Student: The target is an orphan protein from Pseudoalteromonadaceae. Its largely helical site mixes greasy leucines with charged side chains, so how does a nanobody cover the former while satisfying the latter?

Target: MSDIQFLNVDLEIESKQDIAQLVSDLGKSAMVLHYDKDETRQLARIEANIDVTSPDSAINHLCELIESCSRNALKQWLTCTKRTFDIGFQSGRNPKCFNQALHADTLLRISAIGAGIEITLYPVE

Starting nanobody: QLQLVESGGGLVQAGGSMRLSCAASRNDGILTIGWHRQAPGKQRELVAKILRDLPYYADSVKGRFTISRDNTKNTVYLQMNSLKVEDTAVYYCAAFVGTEARRYWGQGTQVTVSS

Predicted starting complex, target first:
């Protein structure tokens, strides 16, 4: 039986255009979990390559990477049709109350780079 | 502190053009700067902004509006062409200073597009 826990934040990006430079730049300081491309779309999933204990710290780290990436990578970022921080949690029975917070300045930072948030709850078992 | 002062708003006929200006009291540390608008009874929405040195636009204004920045004057411009009645709103300059993790707003300037 799993306890409730924060797993990680995955940055999900999707574009109808090339994003290879963006993925390469992010891969220097983050873990590229997937980079798939077909004839119509490119998509990638990137995760912070540090020990993160909260969604807030993971998101701030990834934001810094986007804010400081090369000009060509930033141009690719702006072409994306999806720019989303996916906050992953394991579901469970304990604790009875489980809280995780994003601070107000983190929310402003997310908005400044044009990203959104998703929450993914993985079932018990 | 960062101060933002908008100018250039007013009344214009549909199909016309208008240029808004936003003077910033400084340029250092600004990660994004751009324009939002709020029509009566609606939520404030992004119009256009510059992230570092790259512009991007809301879909509703692409091809009609152009954002530009003159760093020697600490000024951001919004050139609005082919104006429509639905562009009527108060336009606000907004900047996000990354090093402070803080957003600043101007006082707004009214743009009214008449038929």
């Amino acid at each position: 039986m799993s306890d409730i826990q924060f797993l990680n934040v995955d940055l999900e990006i999707e574009s109808k255009q090339d994003i290879a430079q963006l993925v390469s730049d992010l891969g220097k300081s983050a873990m590229v979990l997937h980079y798939d491309k077909d004839e119509t779309r490119q998509l990638a999933r990137i995760e912070a390559n540090i020990d993160v204990t909260s969604p807030d710290s993971a998101i701030n780290h990834l934001c810094e990477l986007i804010e400081s990436c090369s000009r060509n990578a930033l141009k690719q970022w702006l072409t994306c049709t999806k720019r989303t921080f996916d906050i992953g949690f394991q579901s469970g029975r304990n604790p009875k109350c489980f809280n995780q917070a994003l601070h107000a300045d983190t929310l402003l930072r997310i908005s400044a780079i044009g990203a959104g948030i998703e929450i993914t709850l993985y079932p018990v078992e | 502190q960062l101060q933002l002062v908008e100018s250039g708003g007013g009344l214009v006929q549909a199909g016309g053009s208008m240029r808004l200006s936003c003077a910033a009291s400084r340029n250092d540390g600004i990660l994004t700067i751009g324009w939002h608008r709020q029509a009566p009874g609606k939520q404030r929405e992004l119009v256009a902004k510059i992230l570092r040195d790259l512009p991007y636009y809301a879909d509703s204004v692409k091809g009609r509006f152009t954002i530009s920045r003159d760093n020697t004057k600490n000024t951001v411009y919004l050139q609005m062409n082919s104006l429509k009645v639905e562009d009527t709103a108060v336009y606000y300059c907004a900047a996000f200073v990354g090093t402070e993790a803080r957003r600043y707003w101007g006082q707004g300037t009214q743009v009214t597009v008449s038929s």

Tutor: We can compare variants, each against the running best. All structures and binding effects here are computed, not measured. Mutated residues always belong to the nanobody, and numbering is sequential along each chain rather than by an antibody scheme.

Student: The first trial pairs Leu54Val with Tyr56Asp in CDR2. Leu54 touches target Arg71, Leu74, Lys75 and Leu78, and Tyr56 shares Leu78. What is the expected outcome?

Tutor: Probably unchanged binding, so the start stays. The nanobody sits differently, with Val54 grazing target Asp105 and Asp56 lacking a steady partner. A similar outcome can hide a different interface.

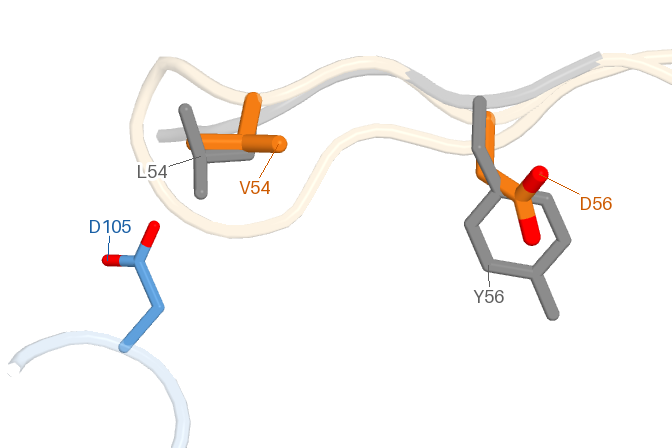
Leu54Val and Tyr56Asp near target Asp105, with the old binder laid onto the new pose, old side chains gray, new ones orange and target residues blue. In every panel, a dashed line is a polar contact in that particular model; the text follows the consensus of the predictions, so the two can differ.

Student: Leu51 meets target Leu74, while Phe96 in CDR3 covers target Leu108, Arg109 and Ala112. Good or bad for binding: Leu51Trp with Phe96Ile?

Tutor: Bad, by prediction. No reliable pose emerges. Added bulk at 51 or the lost ring at 96 could be responsible.

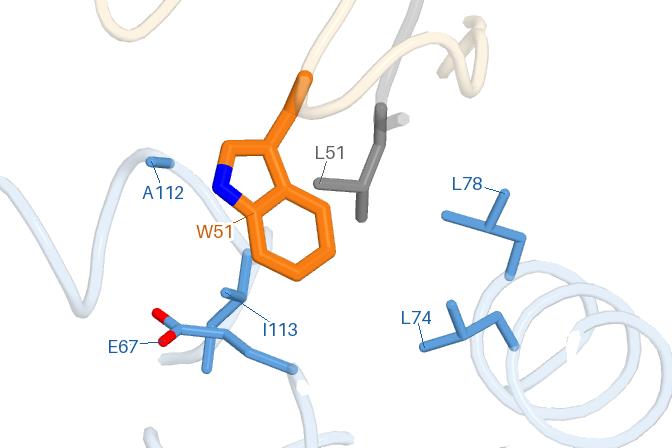
Leu51Trp with target Glu67, Leu74, Leu78, Ala112 and Ile113.

Student: Asp53 forms a salt bridge with target Arg71, and Tyr56 touches target Leu78. Could Asp53Glu with Tyr56Glu weaken the interaction?

Tutor: Yes, it is predicted to. The placement becomes uncertain, and this pair cannot tell us which glutamate matters.

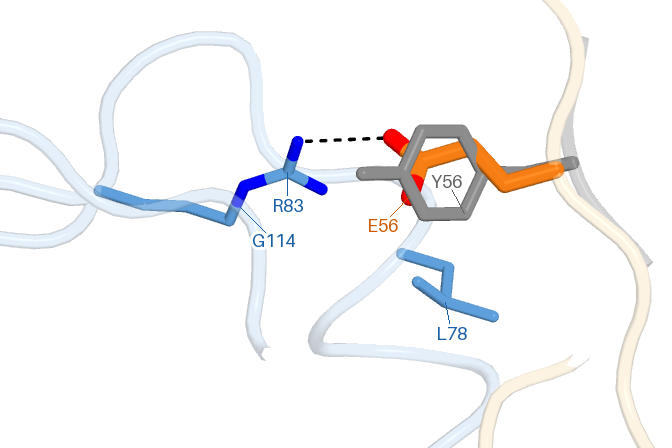
Tyr56Glu with target Leu78, Arg83 and Gly114.

Student: What should we expect from Leu54Tyr, replacing the leucine against target Arg71, Leu74, Lys75 and Leu78?

Tutor: Diminished binding is predicted. There is no dependable pose, but a phenol ring may be too large for that stretch of helix.

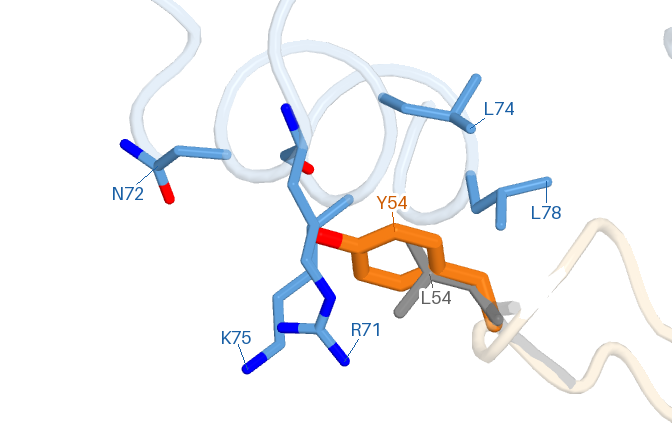
Leu54Tyr laid onto the earlier pose, with target Arg71, Leu74, Lys75 and Leu78.

Student: Ala101 in CDR3 touches target Asp105. Good or bad: Ala101Arg?

Tutor: Good, with a large predicted gain, making this the running best. Arg101 forms a salt bridge with target Asp105 and hydrogen bonds to target Asn60 and Thr106, while nanobody Arg103 gains contact with target Leu108. These links apparently outweigh the like charge of nearby target Arg109.

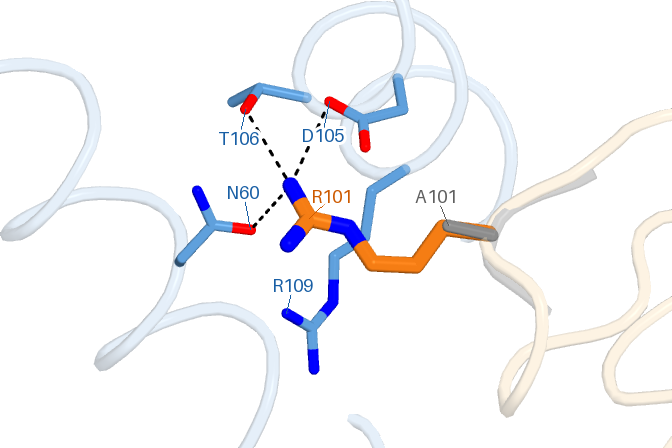
Ala101Arg with target Asn60, Asp105, Thr106 and Arg109.

Student: Arg101 holds that network, while Arg103 touches target Leu108 and hydrogen bonds to target Ser111. Could Arg101Pro with Arg103Leu weaken binding?

Tutor: Yes, weakening is expected. Pro101 still touches target Asp105, Leu103 keeps target Leu108, and nanobody Leu54 picks up target Arg71. However, both arginines' polar links vanish, which probably explains the cost.

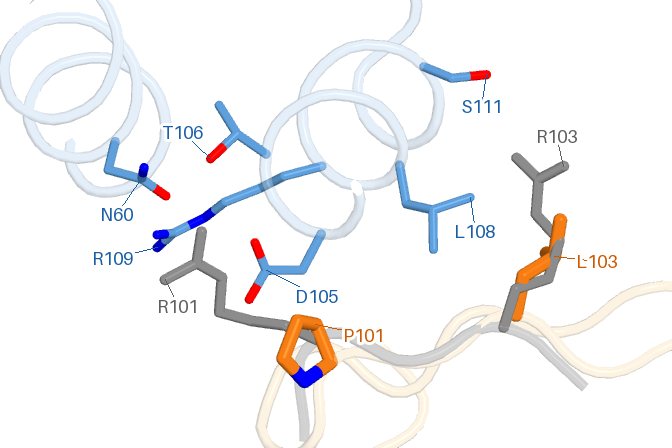
Arg101Pro and Arg103Leu with target Asn60, Asp105, Thr106, Leu108 and Ser111.

Student: Leu51 now lies against target Leu74 and Ile113. What is the expected outcome of Leu51Arg?

Tutor: Greatly diminished binding, by prediction. No trustworthy pose results, though pushing a charge against two hydrocarbon side chains is plausibly costly.

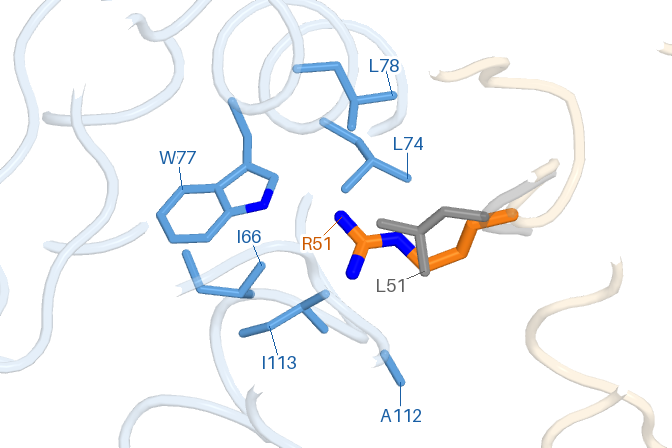
Leu51Arg laid onto the earlier pose, with target Leu74, Trp77, Leu78 and Ile113.

Student: Asp53 both rests against target Arg71 and pairs with its charge. Good or bad: Asp53Glu alone?

Tutor: Bad for predicted binding. Glu53 keeps the salt bridge but loses the close packing, suggesting that length matters as well as charge.

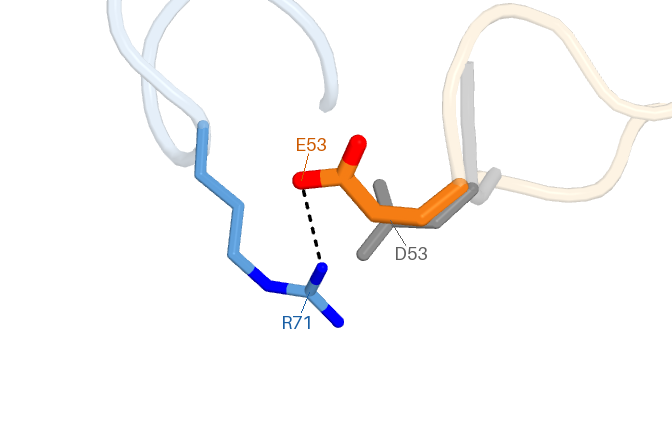
Asp53Glu with target Arg71.

Student: Phe96 covers target Leu108, Arg109 and Ala112. Could Phe96Trp weaken the interaction?

Tutor: Unlikely; it is predicted to stay similar, so Phe96 remains. Tryptophan keeps those contacts and reaches target Asp105. There seems to be room for a larger ring, but no reward.

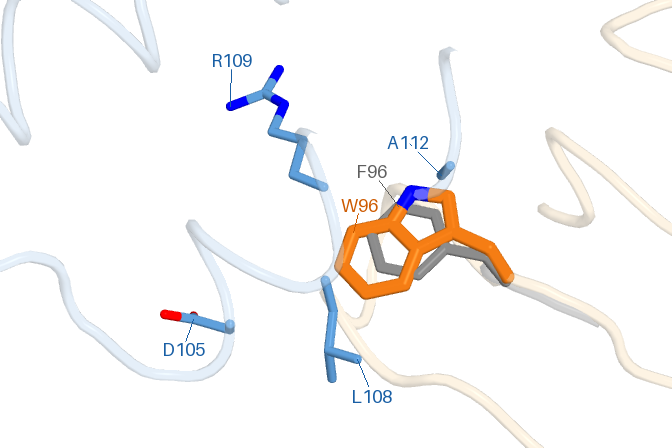
Phe96Trp with target Asp105, Leu108, Arg109 and Ala112.

Student: Arg101 engages target Asn60, Asp105 and Thr106, and Arg103 engages target Leu108 and Ser111. What should Arg101Gln with Arg103Lys do?

Tutor: It is expected to diminish binding. Gln101 touches target Asp105 and Lys103 touches target Leu108, but the hydrogen bonds and salt bridge go. Polarity alone seems a poor substitute for arginine's reach and multiple donors.

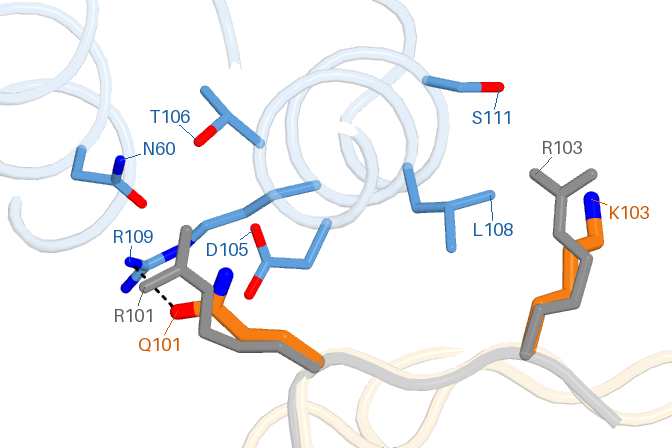
Arg101Gln and Arg103Lys with target Asn60, Asp105, Thr106, Leu108 and Ser111.

Student: Tyr56 leans on target Leu78. Good or bad: Tyr56Asp alone?

Tutor: Good, by prediction, and it joins the running best. Asp56 still touches target Leu78, and nanobody Leu54 gains contact with target Arg71, while nanobody Lys49 loses hydrogen bonds to the target backbone at Ser111 and Ala112. These contacts do not readily explain the gain.

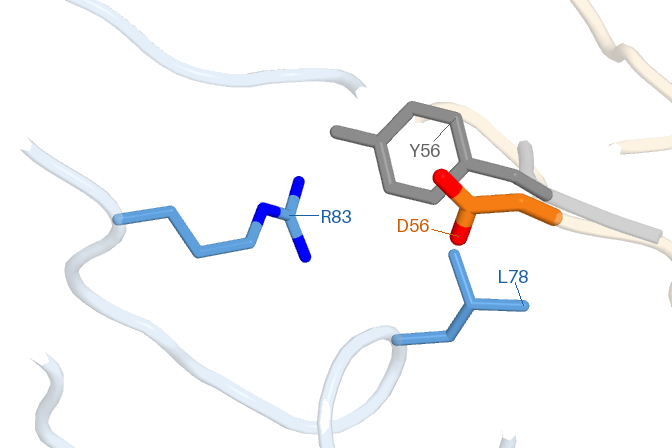
Tyr56Asp with target Leu78 and Arg83.

Student: Thr32 in CDR1 touches target Ala112. Could Thr32Trp weaken binding?

Tutor: Yes, that is the prediction. Trp32 keeps the contact and hydrogen bonds to that alanine's backbone, and nanobody Arg101 meets target Arg109, but nanobody Leu51 loses target Ile113. The bulky ring may disturb neighboring packing.

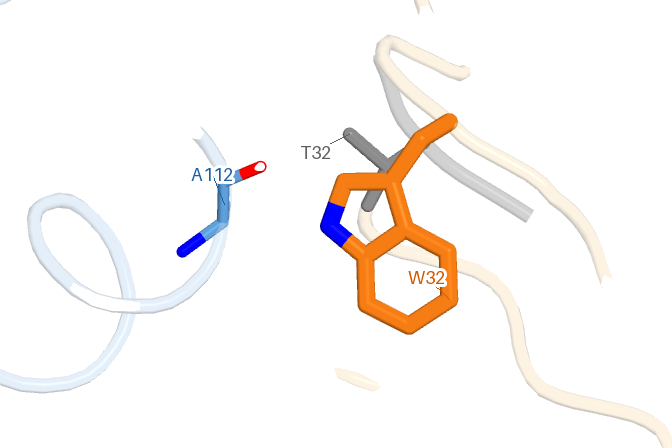
Thr32Trp with target Ala112.

Student: Phe96 sits on target Leu108, Arg109 and Ala112, and Arg103 contacts target Leu108 and Ser111. What is expected of Phe96Tyr with Arg103Leu?

Tutor: Improved binding is predicted, and both enter the running best. Tyr96 keeps the ring's contacts, Leu103 holds target Leu108 without the Ser111 hydrogen bond, and nanobody Arg101 regains a salt bridge to target Asp105 that had lapsed. CDR3 may settle better, but neither mutation can take sole credit.

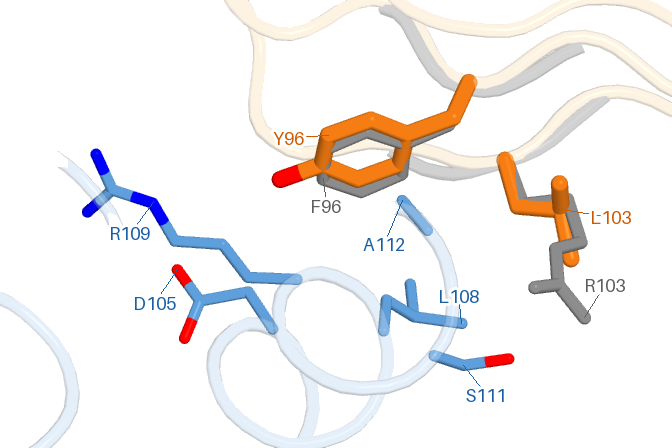
Phe96Tyr and Arg103Leu with target Asp105, Leu108, Arg109, Ser111 and Ala112.

Student: Asp53 pairs with target Arg71, while Arg102 only brushes target Leu108. Good or bad: Asp53Arg with Arg102Asn?

Tutor: Bad, with a large predicted loss. Arg53 hardly reaches target Arg71, and Asn102 stays peripheral. Replacing a salt bridge with like charges is the likelier cause, though the trial does not isolate it.

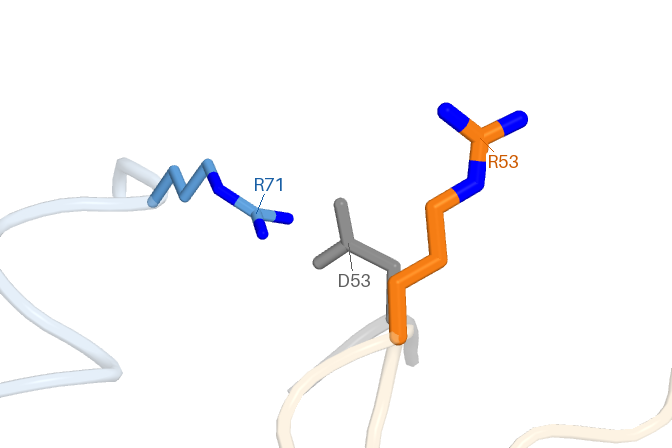
Asp53Arg with target Arg71.

Student: Leu51 touches target Leu74, and Leu54 spans target Arg71, Leu74, Lys75 and Leu78. Could Leu51Met with Leu54Tyr weaken the interaction?

Tutor: Yes, the predicted weakening is large. No convincing arrangement emerges. Leu54Tyr was already unfavorable alone, so crowding may contribute, while methionine's share is unknown.

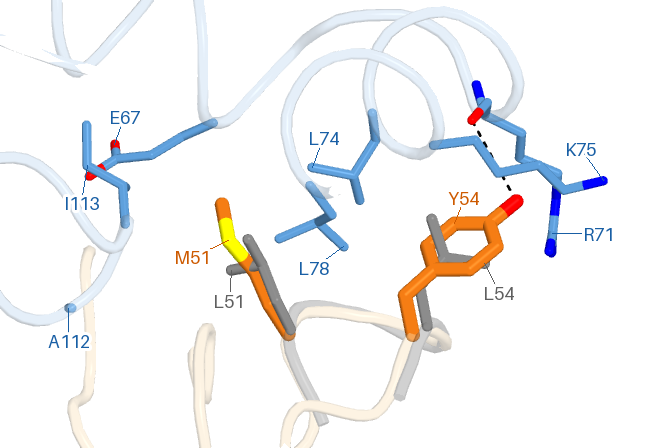
Leu51Met and Leu54Tyr with target Arg71, Leu74, Lys75, Leu78 and Ile113.

Student: Arg52 hydrogen bonds to the target backbone at Glu67 and Cys69 and lies along target Leu74. What is the expected outcome of Arg52Trp?

Tutor: Sharply diminished binding is predicted. Trp52 keeps target Leu74 but loses both hydrogen bonds, and nanobody Leu51 slips off that leucine. Arginine probably anchors the loop by donating to backbone carbonyls.

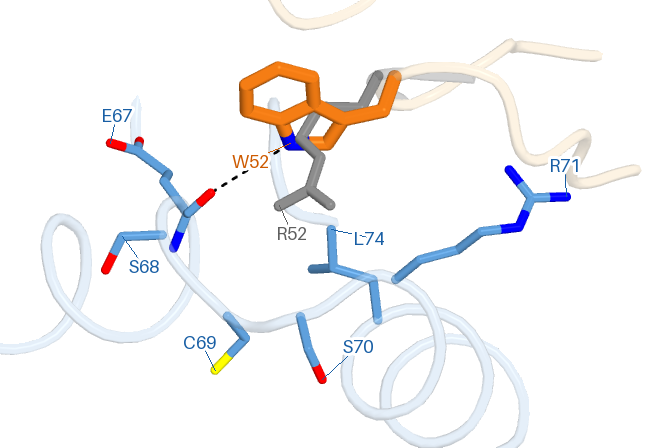
Arg52Trp with target Glu67, Cys69 and Leu74.

Student: Arg101 bonds with target Asn60, Asp105 and Thr106, close to target Arg109. Good or bad: Arg101Trp?

Tutor: Bad, by a wide predicted margin. Trp101 touches target Asn60, Asp105 and Arg109 without hydrogen bonds or a salt bridge. Bulk apparently cannot replace those, even with the like charge removed.

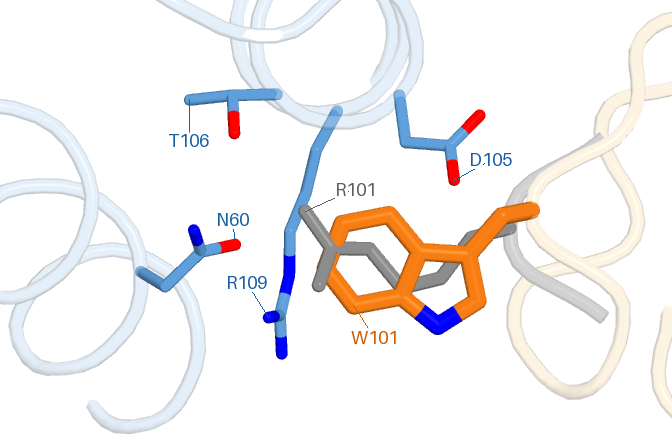
Arg101Trp with target Asn60, Asp105, Thr106 and Arg109.

Student: Which design is best overall?

Tutor: The one carrying Tyr56Asp, Phe96Tyr, Ala101Arg and Arg103Leu. It is predicted to bind far better than the start, with a confidently modelled interface.

Final nanobody: QLQLVESGGGLVQAGGSMRLSCAASRNDGILTIGWHRQAPGKQRELVAKILRDLPDYADSVKGRFTISRDNTKNTVYLQMNSLKVEDTAVYYCAAYVGTERRLYWGQGTQVTVSS

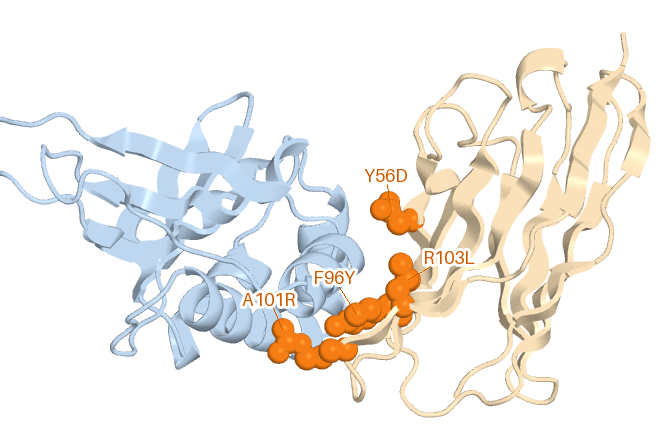
The final complex, with the target pale blue, the binder pale orange and side chains that differ from the start as orange spheres.

Student: So what does this target want from a binder?

Tutor: The predictions favor compact hydrophobic packing held by precise polar anchors. In CDR2, that means leucines at 51 and 54 against the target helix bearing Leu74, arginine at 52 for the target backbone, and a short aspartate at 53 for target Arg71. Aspartate is also favored at 56, for unclear reasons.

In CDR3, they favor arginine at 101 for target Asn60, Asp105 and Thr106, and an aromatic ring at 96 over target Leu108, Arg109 and Ala112, best as tyrosine paired with leucine at 103. They argue against big rings at 32 and 54, a positive charge at 51, lengthening or reversing the acid at 53, and trading either anchoring arginine for bulk.